A binder for this site has to cover exposed aromatic rings while accommodating the charged side chains around them. The target is a Pedobacter transcriptional regulator with an XRE-family helix-turn-helix domain, and its largely helical surface sets neighboring phenylalanines among glutamates, lysines and a histidine. The binder is a 67-residue helical miniprotein.

Target sequence: MGQTINRFRRNDELIKIVGNNIRRYRKLKGLTIAELSFFTQISEKQIGDYENGKVDTNITMLSILAKHLDKTVAALFEGE

Starting binder: MSLRALPFLERSYGRFAAVVRGLPPLSEAERLEQAFQFLRMRARRNGVEASDGELREVARVKRRLEQ

Folding the sequences together gives this model.
């Protein structure tokens, strides 16, 4: 079995945790998805997909989102 | 520009200013352009009629009043 190769696929639990944190911190700042999209230059669709756990992020996107949410990248991985 | 547009645009500018205060500083030219684009986005989404010239003037005046 190619189990080691398969480990680099998606980690759906982590993707959901990160997405939930993006949504939570965005709402705490009182921003709509459109407003976050405006400031980050990430499309509304992509932000929605991140928040709903539909699409994985990457280091660049996490850094941009964390900055605009006034959080560390580590904060995006916090909680359960 | 309608009588309701100016109060809406002034509130929208307030939202813009609050966000950018927490971000790395922009040059004045970049800030005015970003403010204009934000106001235009807000106006379009809320059915508020304002020309690009009117939106730029609101951004310019509100910025001057901040300083």
């Amino acid at each position: 079995m190619g189990q080691t190769i398969n480990r680099f696929r998606r980690n759906d639990e982590l993707i959901k945790i990160v997405g939930n944190n993006i949504r939570r911190y965005r709402k705490l700042k009182g921003l709509t998805i459109a407003e976050l999209s405006f400031f980050t230059q990430i499309s509304e669709k992509q932000i929605g997909d991140y928040e709903n756990g539909k699409v994985d992020t990457n280091i660049t996107m996490l850094s941009i989102l964390a900055k605009h949410l006034d959080k560390t990248v580590a904060a995006l991985f916090e909680g359960e | 520009m309608s009588l309701r547009a100016l109060p809406f645009l002034e509130r929208s500018y307030g939202r813009f200013a609050a966000v950018v205060r927490g971000l790395p500083p922009l040059s004045e030219a970049e800030r005015l352009e970003q403010a204009f684009q934000f106001l235009r986005m807000r106006a379009r989404r809320n059915g508020v009629e304002a020309s690009d010239g009117e939106l730029r003037e609101v951004a310019r005046v509100k910025r001057r009043l901040e300083q």

The structures and the changes in binding all come from computational predictions of each complex, and none has been measured.

At the start, the binder's first helix lays Phe16 and Val19 against target Phe39, while its Arg15 reaches target Gly30 and Glu35. In the following loop, Leu23 and Pro24 meet target His68 and Lys67, respectively. The second helix brings Gln37, Phe38 and Met41 onto the patch formed by target Glu35, Phe38 and Phe39, and its Arg45 lies by target Ala34 and Glu44. Both chains have a Phe38, so I specify which is meant. Mutations always belong to the binder, and each candidate is compared with its parent, the best design so far.

The first candidate is Arg45Asp, in the second helix, where the arginine rests on target Ala34 and forms a salt bridge with target Glu44. Applied to the parent, the mutation is predicted to be roughly binding-neutral, and it is not kept. The aspartate only grazes Ala34 and the bridge is gone, which suggests that this ion pair contributes little.

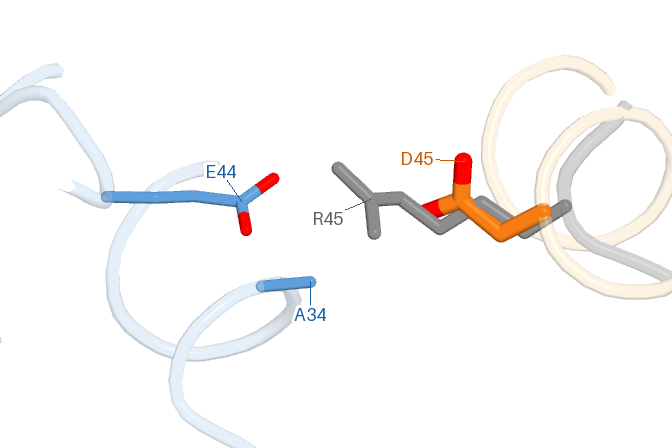
Arg45Asp beside target Ala34 and Glu44, with the old side chain in gray, the new one in orange and target residues in blue. Dashes in these pictures mark polar contacts in a single prediction; the discussion ignores those that don't recur across predictions.

Phe16Leu + Leu23Ile + Phe38Tyr changes the residues that touch target Phe39, target His68 and the target's Glu35, Phe38 and Phe39 patch, respectively. It makes for a far worse predicted binder, with no reliable placement on the target. Losing a ring at position 16 or burying a hydroxyl at 38 could be costly, but the effects cannot be separated.

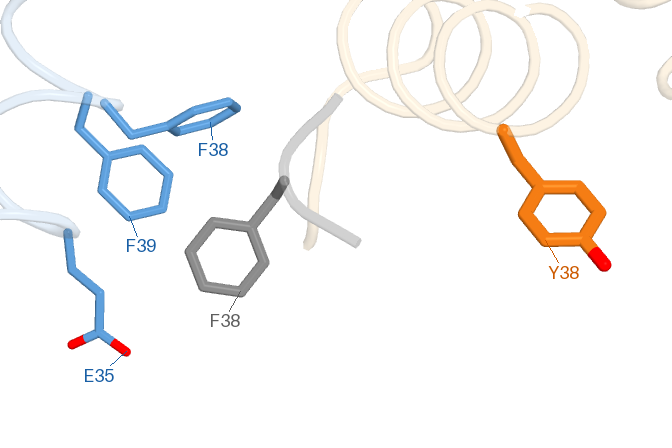
Phe38Tyr laid onto the parent's pose, with target Glu35, Phe38 and Phe39.

Ala29Asp adds a charge at a second-helix position with no consistent target contact. Modelled in the complex, the variant seems no different as a binder, and the parent stays. Binder Leu23 picks up target Lys67, but the aspartate remains outside the interface, which probably explains why it is tolerated.

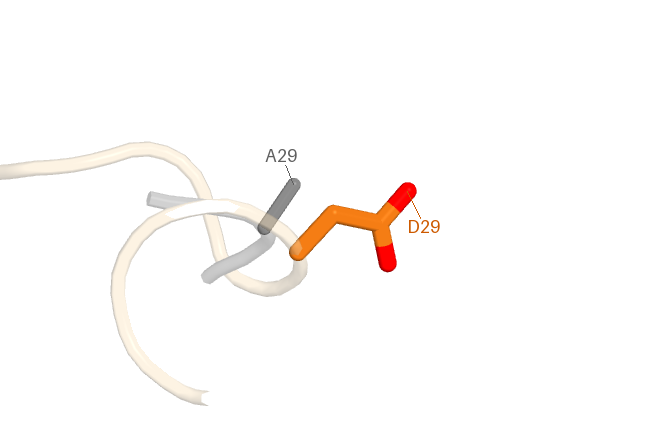
Ala29Asp, with no target residue near enough to draw.

Gln34Asn shortens a second-helix side chain that just brushes target Phe38. The predicted effect on binding is unfavorable, and the binder's position becomes uncertain. So light a contact hardly explains the loss, though asparagine has less reach and is also a poorer helix former.

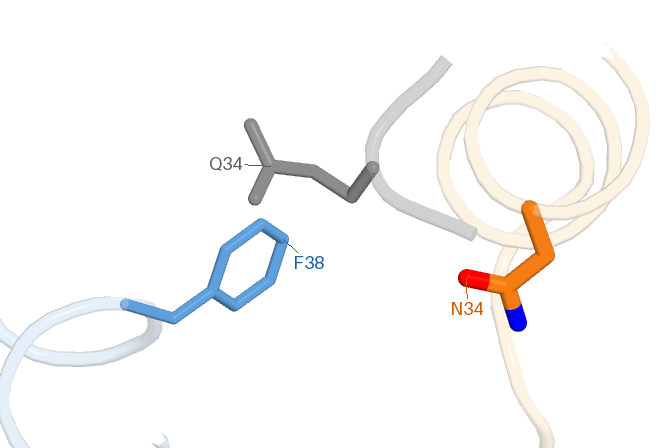
Gln34Asn superposed on the parent's pose, beside target Phe38.

Phe16Trp + Leu23Glu + Phe38Ile replaces the binder's ring on target Phe39, its leucine on target His68 and its ring across target Glu35, Phe38 and Phe39. This is expected to yield a much looser binder, and no dependable complex emerges. A bulkier ring, a new charge and a branched aliphatic group could each disturb the fit.

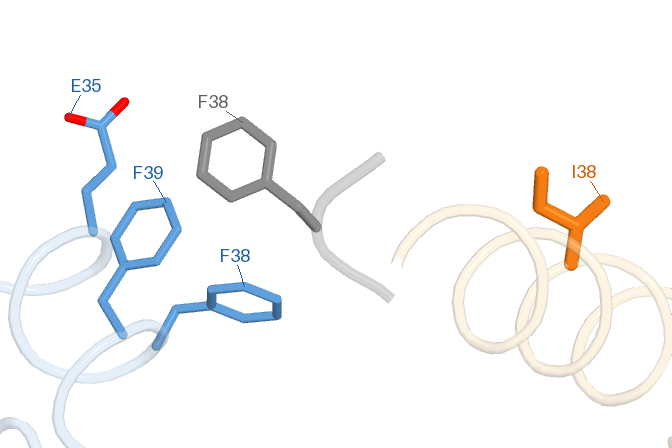
Phe38Ile laid onto the parent's pose, with target Glu35, Phe38 and Phe39.

Arg15Ala truncates the first-helix arginine that hydrogen-bonds to the backbone of target Gly30 and pairs with target Glu35. In the prediction it disfavors binding, leaving the docking unresolved. Alanine can make neither interaction, so the arginine plausibly helps to locate this helix.

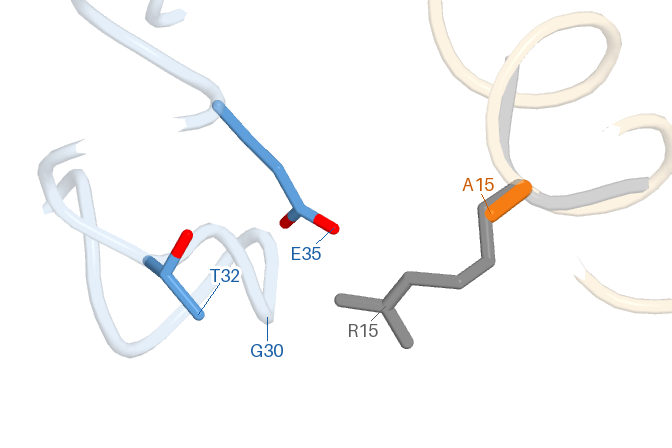
Arg15Ala superposed on the parent's pose, with target Gly30, Thr32 and Glu35.

Val19Arg + Gln34Met + Arg45Tyr alters the valine on target Phe39, the glutamine skimming target Phe38 and the arginine at target Ala34 and Glu44. The combination makes for a far worse computed binder, without a trustworthy bound geometry. I suspect the long, charged arginine in a nonpolar contact at position 19, although this candidate does not isolate it.

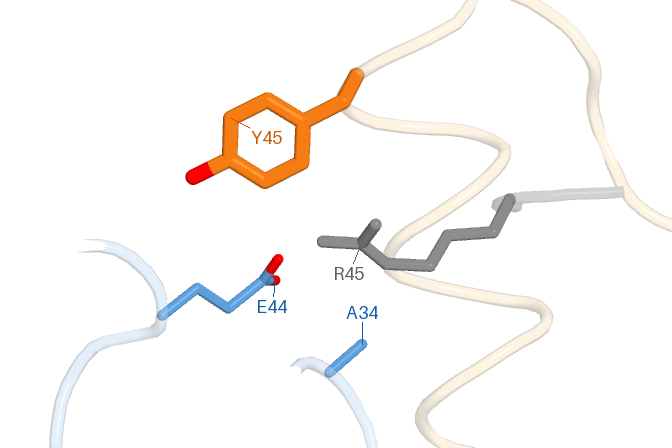
Arg45Tyr laid onto the parent's pose, with target Ala34 and Glu44.

Gln37Ile + Phe38Lys + Met41Trp remodels the second helix. All the original residues touch target Phe38, with binder Phe38 and Met41 also on target Glu35 and the binder's ring on target Phe39. The modelled variant appears to bind far more weakly and cannot be placed with confidence. Lysine may bring charge into the aromatic patch and tryptophan may crowd it, but their shares are unknown.

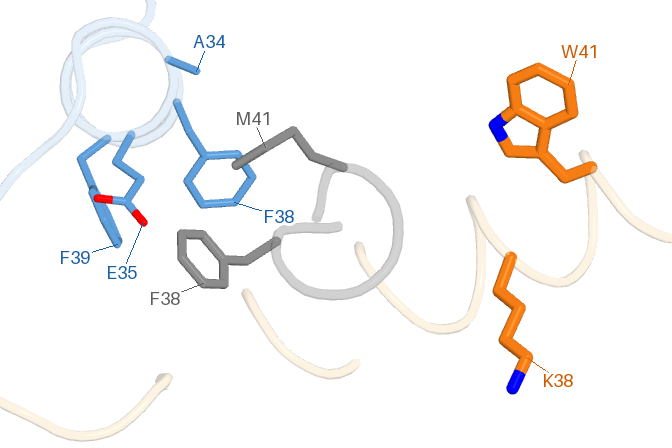
Phe38Lys and Met41Trp superposed on the parent's pose, with target Ala34, Glu35, Phe38 and Phe39.

Gln34Met now comes alone, replacing the glutamine at the edge of target Phe38. Its predicted effect is favorable, and this candidate becomes the parent. Methionine settles against the ring, probably because a flexible thioether suits an aromatic surface better than a polar amide does. The earlier loss with Val19Arg + Gln34Met + Arg45Tyr therefore seems to require one or both of the other mutations.

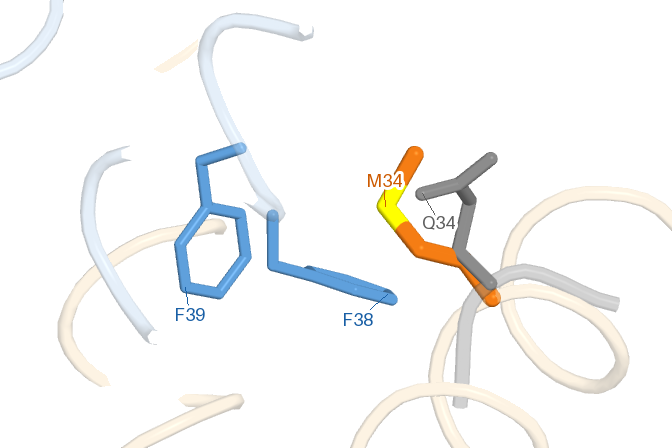
Gln34Met beside target Phe38 and Phe39.

Leu55Ile swaps isomers in the third helix, where the leucine has no lasting contact with the target. It yields a binder predicted to be about equivalent to the parent and is not carried forward. Isoleucine stays clear of the target too, so the interface presumably feels little of the change.

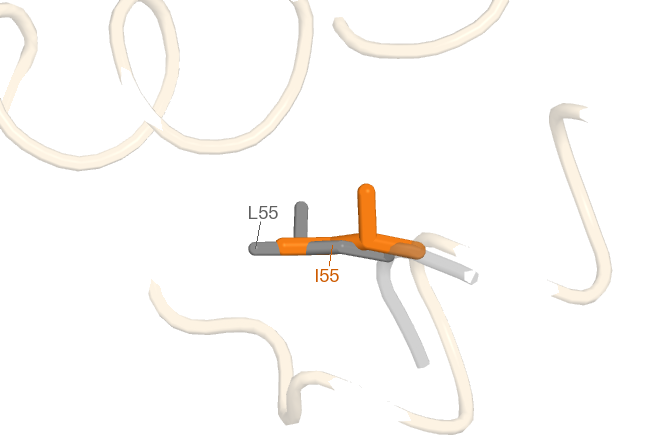
Leu55Ile, with no target residue within drawing distance.

Arg42Val replaces a second-helix arginine that, in this parent, forms a salt bridge with target Glu35. The mutation strongly favors predicted binding and is kept. Valine now sits against Glu35, while binder Arg15 loses its hydrogen bond to target Gly30 but retains its own bridge to the glutamate. A second arginine there may be redundant, and a compact side chain gives up less freedom on binding.

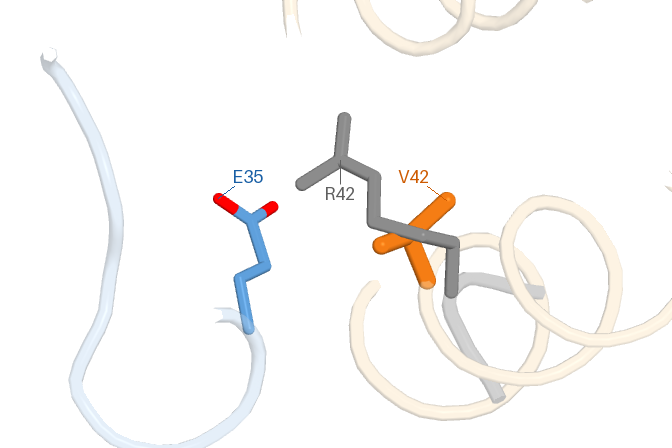
Arg42Val beside target Glu35.

Leu26Met + Met34Gln + Val61Ile changes loop and third-helix residues outside the interface and reverts the methionine that now covers target Phe38 and Phe39. It makes for a worse predicted binder and is dropped. Glutamine again only skims target Phe38, and the other new residues make no regular contact. Lost aromatic coverage is the likeliest cause, given the result for Gln34Met alone.

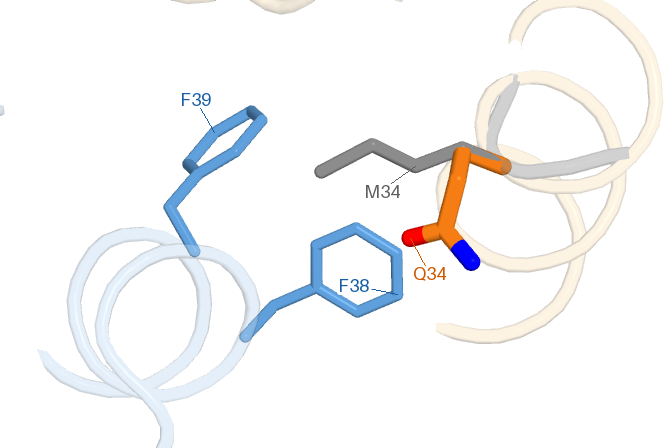
Met34Gln beside target Phe38 and Phe39.

Glu49Asp shortens an acidic loop residue that has no stable partner on the target. In the modelled complex it seems a weaker binder, so the parent stands. The aspartate finds no partner either, and binder Pro24 gains a contact with target Lys67. The contacts do not explain this loss.

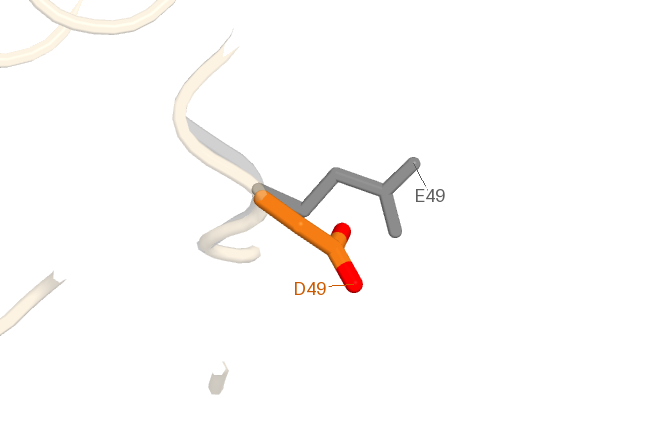
Glu49Asp, with no target residue near enough to show.

Ala18Gly + Leu26Met + Leu65Ala involves a first-helix alanine that grazes target Lys29, plus loop and third-helix leucines off the interface. The computed effect on binding is favorable, and all three mutations pass into the new parent. Gly18 still just brushes Lys29, and the others remain uninvolved. Nothing in these contacts accounts for the gain, and no single mutation can be credited.

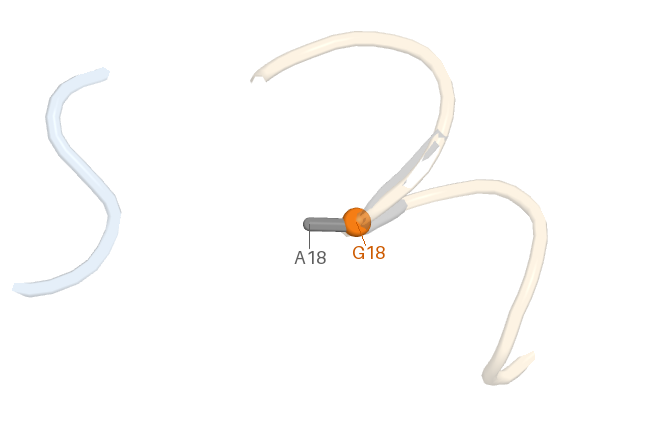
Ala18Gly, with no target residue close enough to be drawn.

Phe38Glu puts a carboxylate in place of the binder ring that spans target Glu35, Phe38 and Phe39. It is predicted to yield a far looser binder, with no well-defined docking. This mutation isolates the position, and the likely cost is lost aromatic packing, perhaps compounded by repulsion from Glu35.

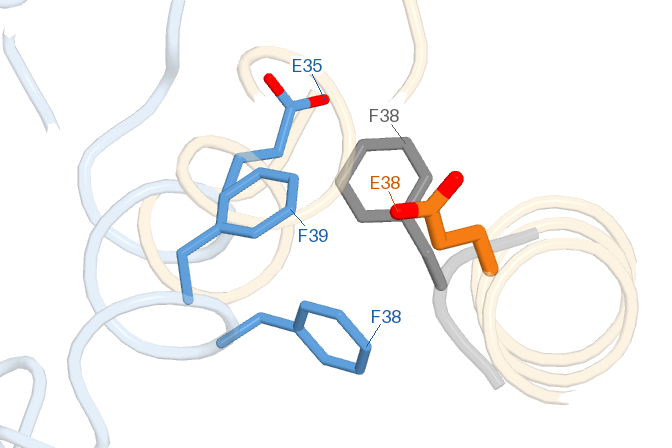
Phe38Glu laid onto the parent's pose, with target Glu35, Phe38 and Phe39.

Val19Ile adds a carbon to the first-helix valine lying against target Leu31 and Phe39. It strongly disfavors binding in the prediction. Isoleucine keeps those partners and adds target Glu35, binder Arg15 regains the target Gly30 backbone, and binder Val20 and Leu23 reach target Phe39. However, Leu23 leaves target Lys67, and binder Met41 comes off target Ala34 and Glu35. The extra bulk may shift the binder at the second helix's expense.

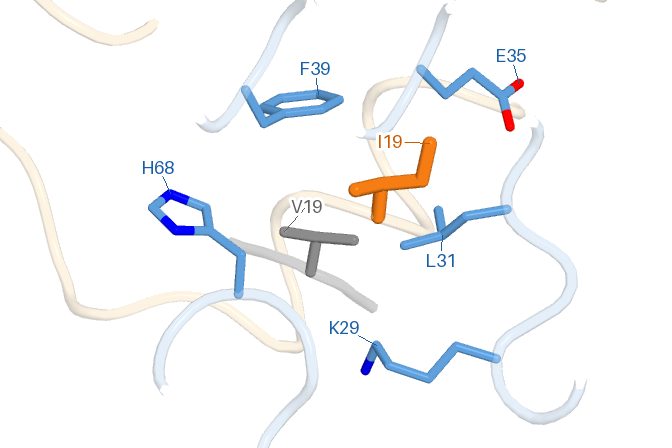
Val19Ile among target Lys29, Leu31, Glu35, Phe39 and His68.

Val19Leu replaces the same valine, on target Leu31 and Phe39, with a side chain that branches farther out. It makes for a far worse predicted binder. Leucine also adds target Glu35, binder Arg15 recovers its bond to target Gly30, and binder Leu23 trades target Lys67 for Phe39. Binder Met41 and Val42 both lose Glu35. Since the two isomers behave alike, size seems to matter more than branching.

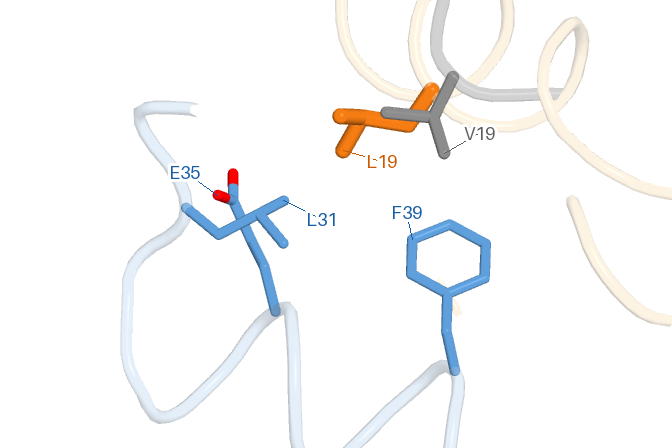
Val19Leu with the parent laid onto the new pose, beside target Leu31, Glu35 and Phe39.

Arg15Gln + Phe16Ile + Phe38Leu changes the binder's charge partner for target Glu35, its ring on target Phe39 and its ring across target Glu35, Phe38 and Phe39. As modelled, the variant looks a much weaker binder, and its placement is unreliable. Aliphatic groups may be poor substitutes for the rings, but the missing charge confounds that reading.

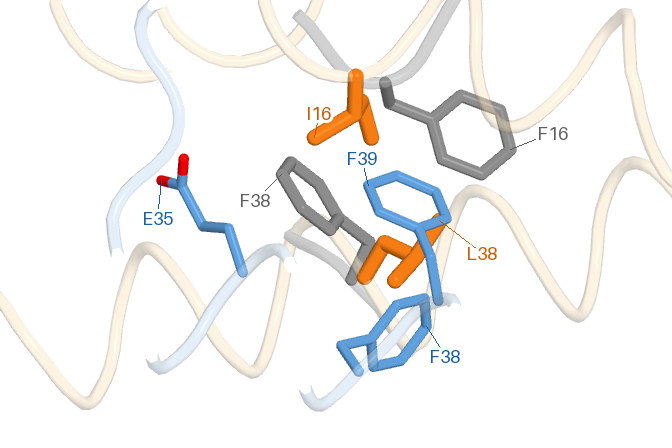
Phe38Leu and Phe16Ile superposed on the parent's pose, with target Glu35, Phe38 and Phe39.

Phe38Gln substitutes a neutral amide for the binder ring on target Glu35, Phe38 and Phe39. The predicted effect is strongly unfavorable, with no convincing bound arrangement. Repulsion alone therefore seems insufficient to explain Phe38Glu, and loss of the large nonpolar ring is the simpler account of both.

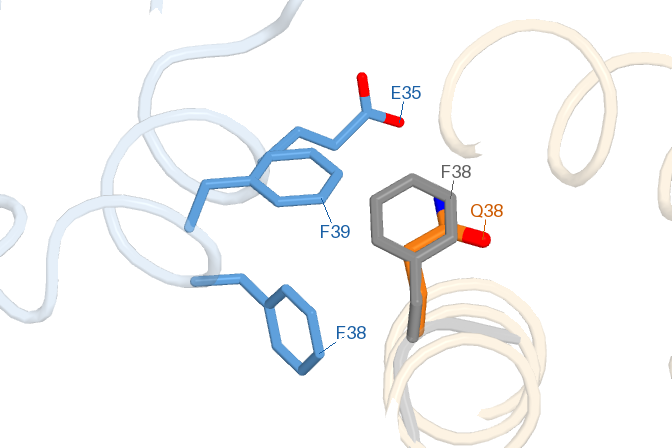
Phe38Gln laid onto the parent's pose, with target Glu35, Phe38 and Phe39.

The best design overall carries Ala18Gly + Leu26Met + Gln34Met + Arg42Val + Leu65Ala. It is predicted to bind far better than the start, and its interface is modelled with confidence.

Final binder: MSLRALPFLERSYGRFAGVVRGLPPMSEAERLEMAFQFLRMVARRNGVEASDGELREVARVKRRAEQ

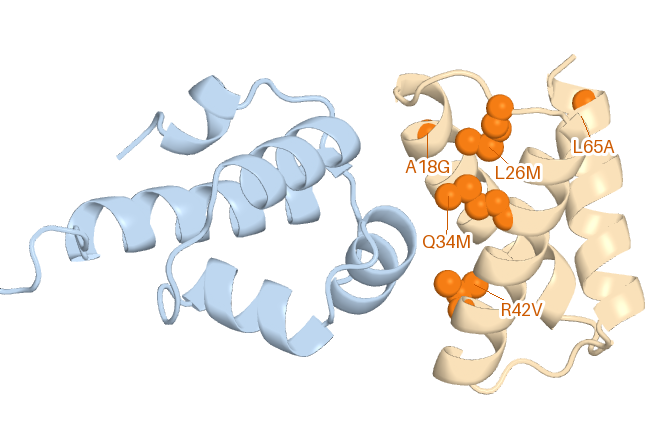
The whole final complex, with the target in pale blue, the binder in pale orange and side chains that differ from the start as orange spheres.

The predictions favor a binder that covers target Phe38 and Phe39 with closely fitted, mostly nonpolar side chains. The clearest preferences are for phenylalanine at binder position 38, methionine at 34 and the small valine at 19. Binder Phe16, Gln37 and Met41 complete that surface, and Leu23 extends it to target Lys67 and His68, although these residues change only in combinations, so their individual requirements remain uncertain. At target Glu35, the favored arrangement is a salt bridge from binder Arg15 and compact packing from binder Val42. The bridge from binder Arg45 to target Glu44 appears dispensable, at least in the starting design.

The changes to avoid, on these predictions, are a polar or charged residue at binder position 38, extra bulk at 19, an amide at 34 and truncation of Arg15. A new contact is not necessarily a gain on this target, especially if it comes as the binder's second helix loses packing against target Glu35.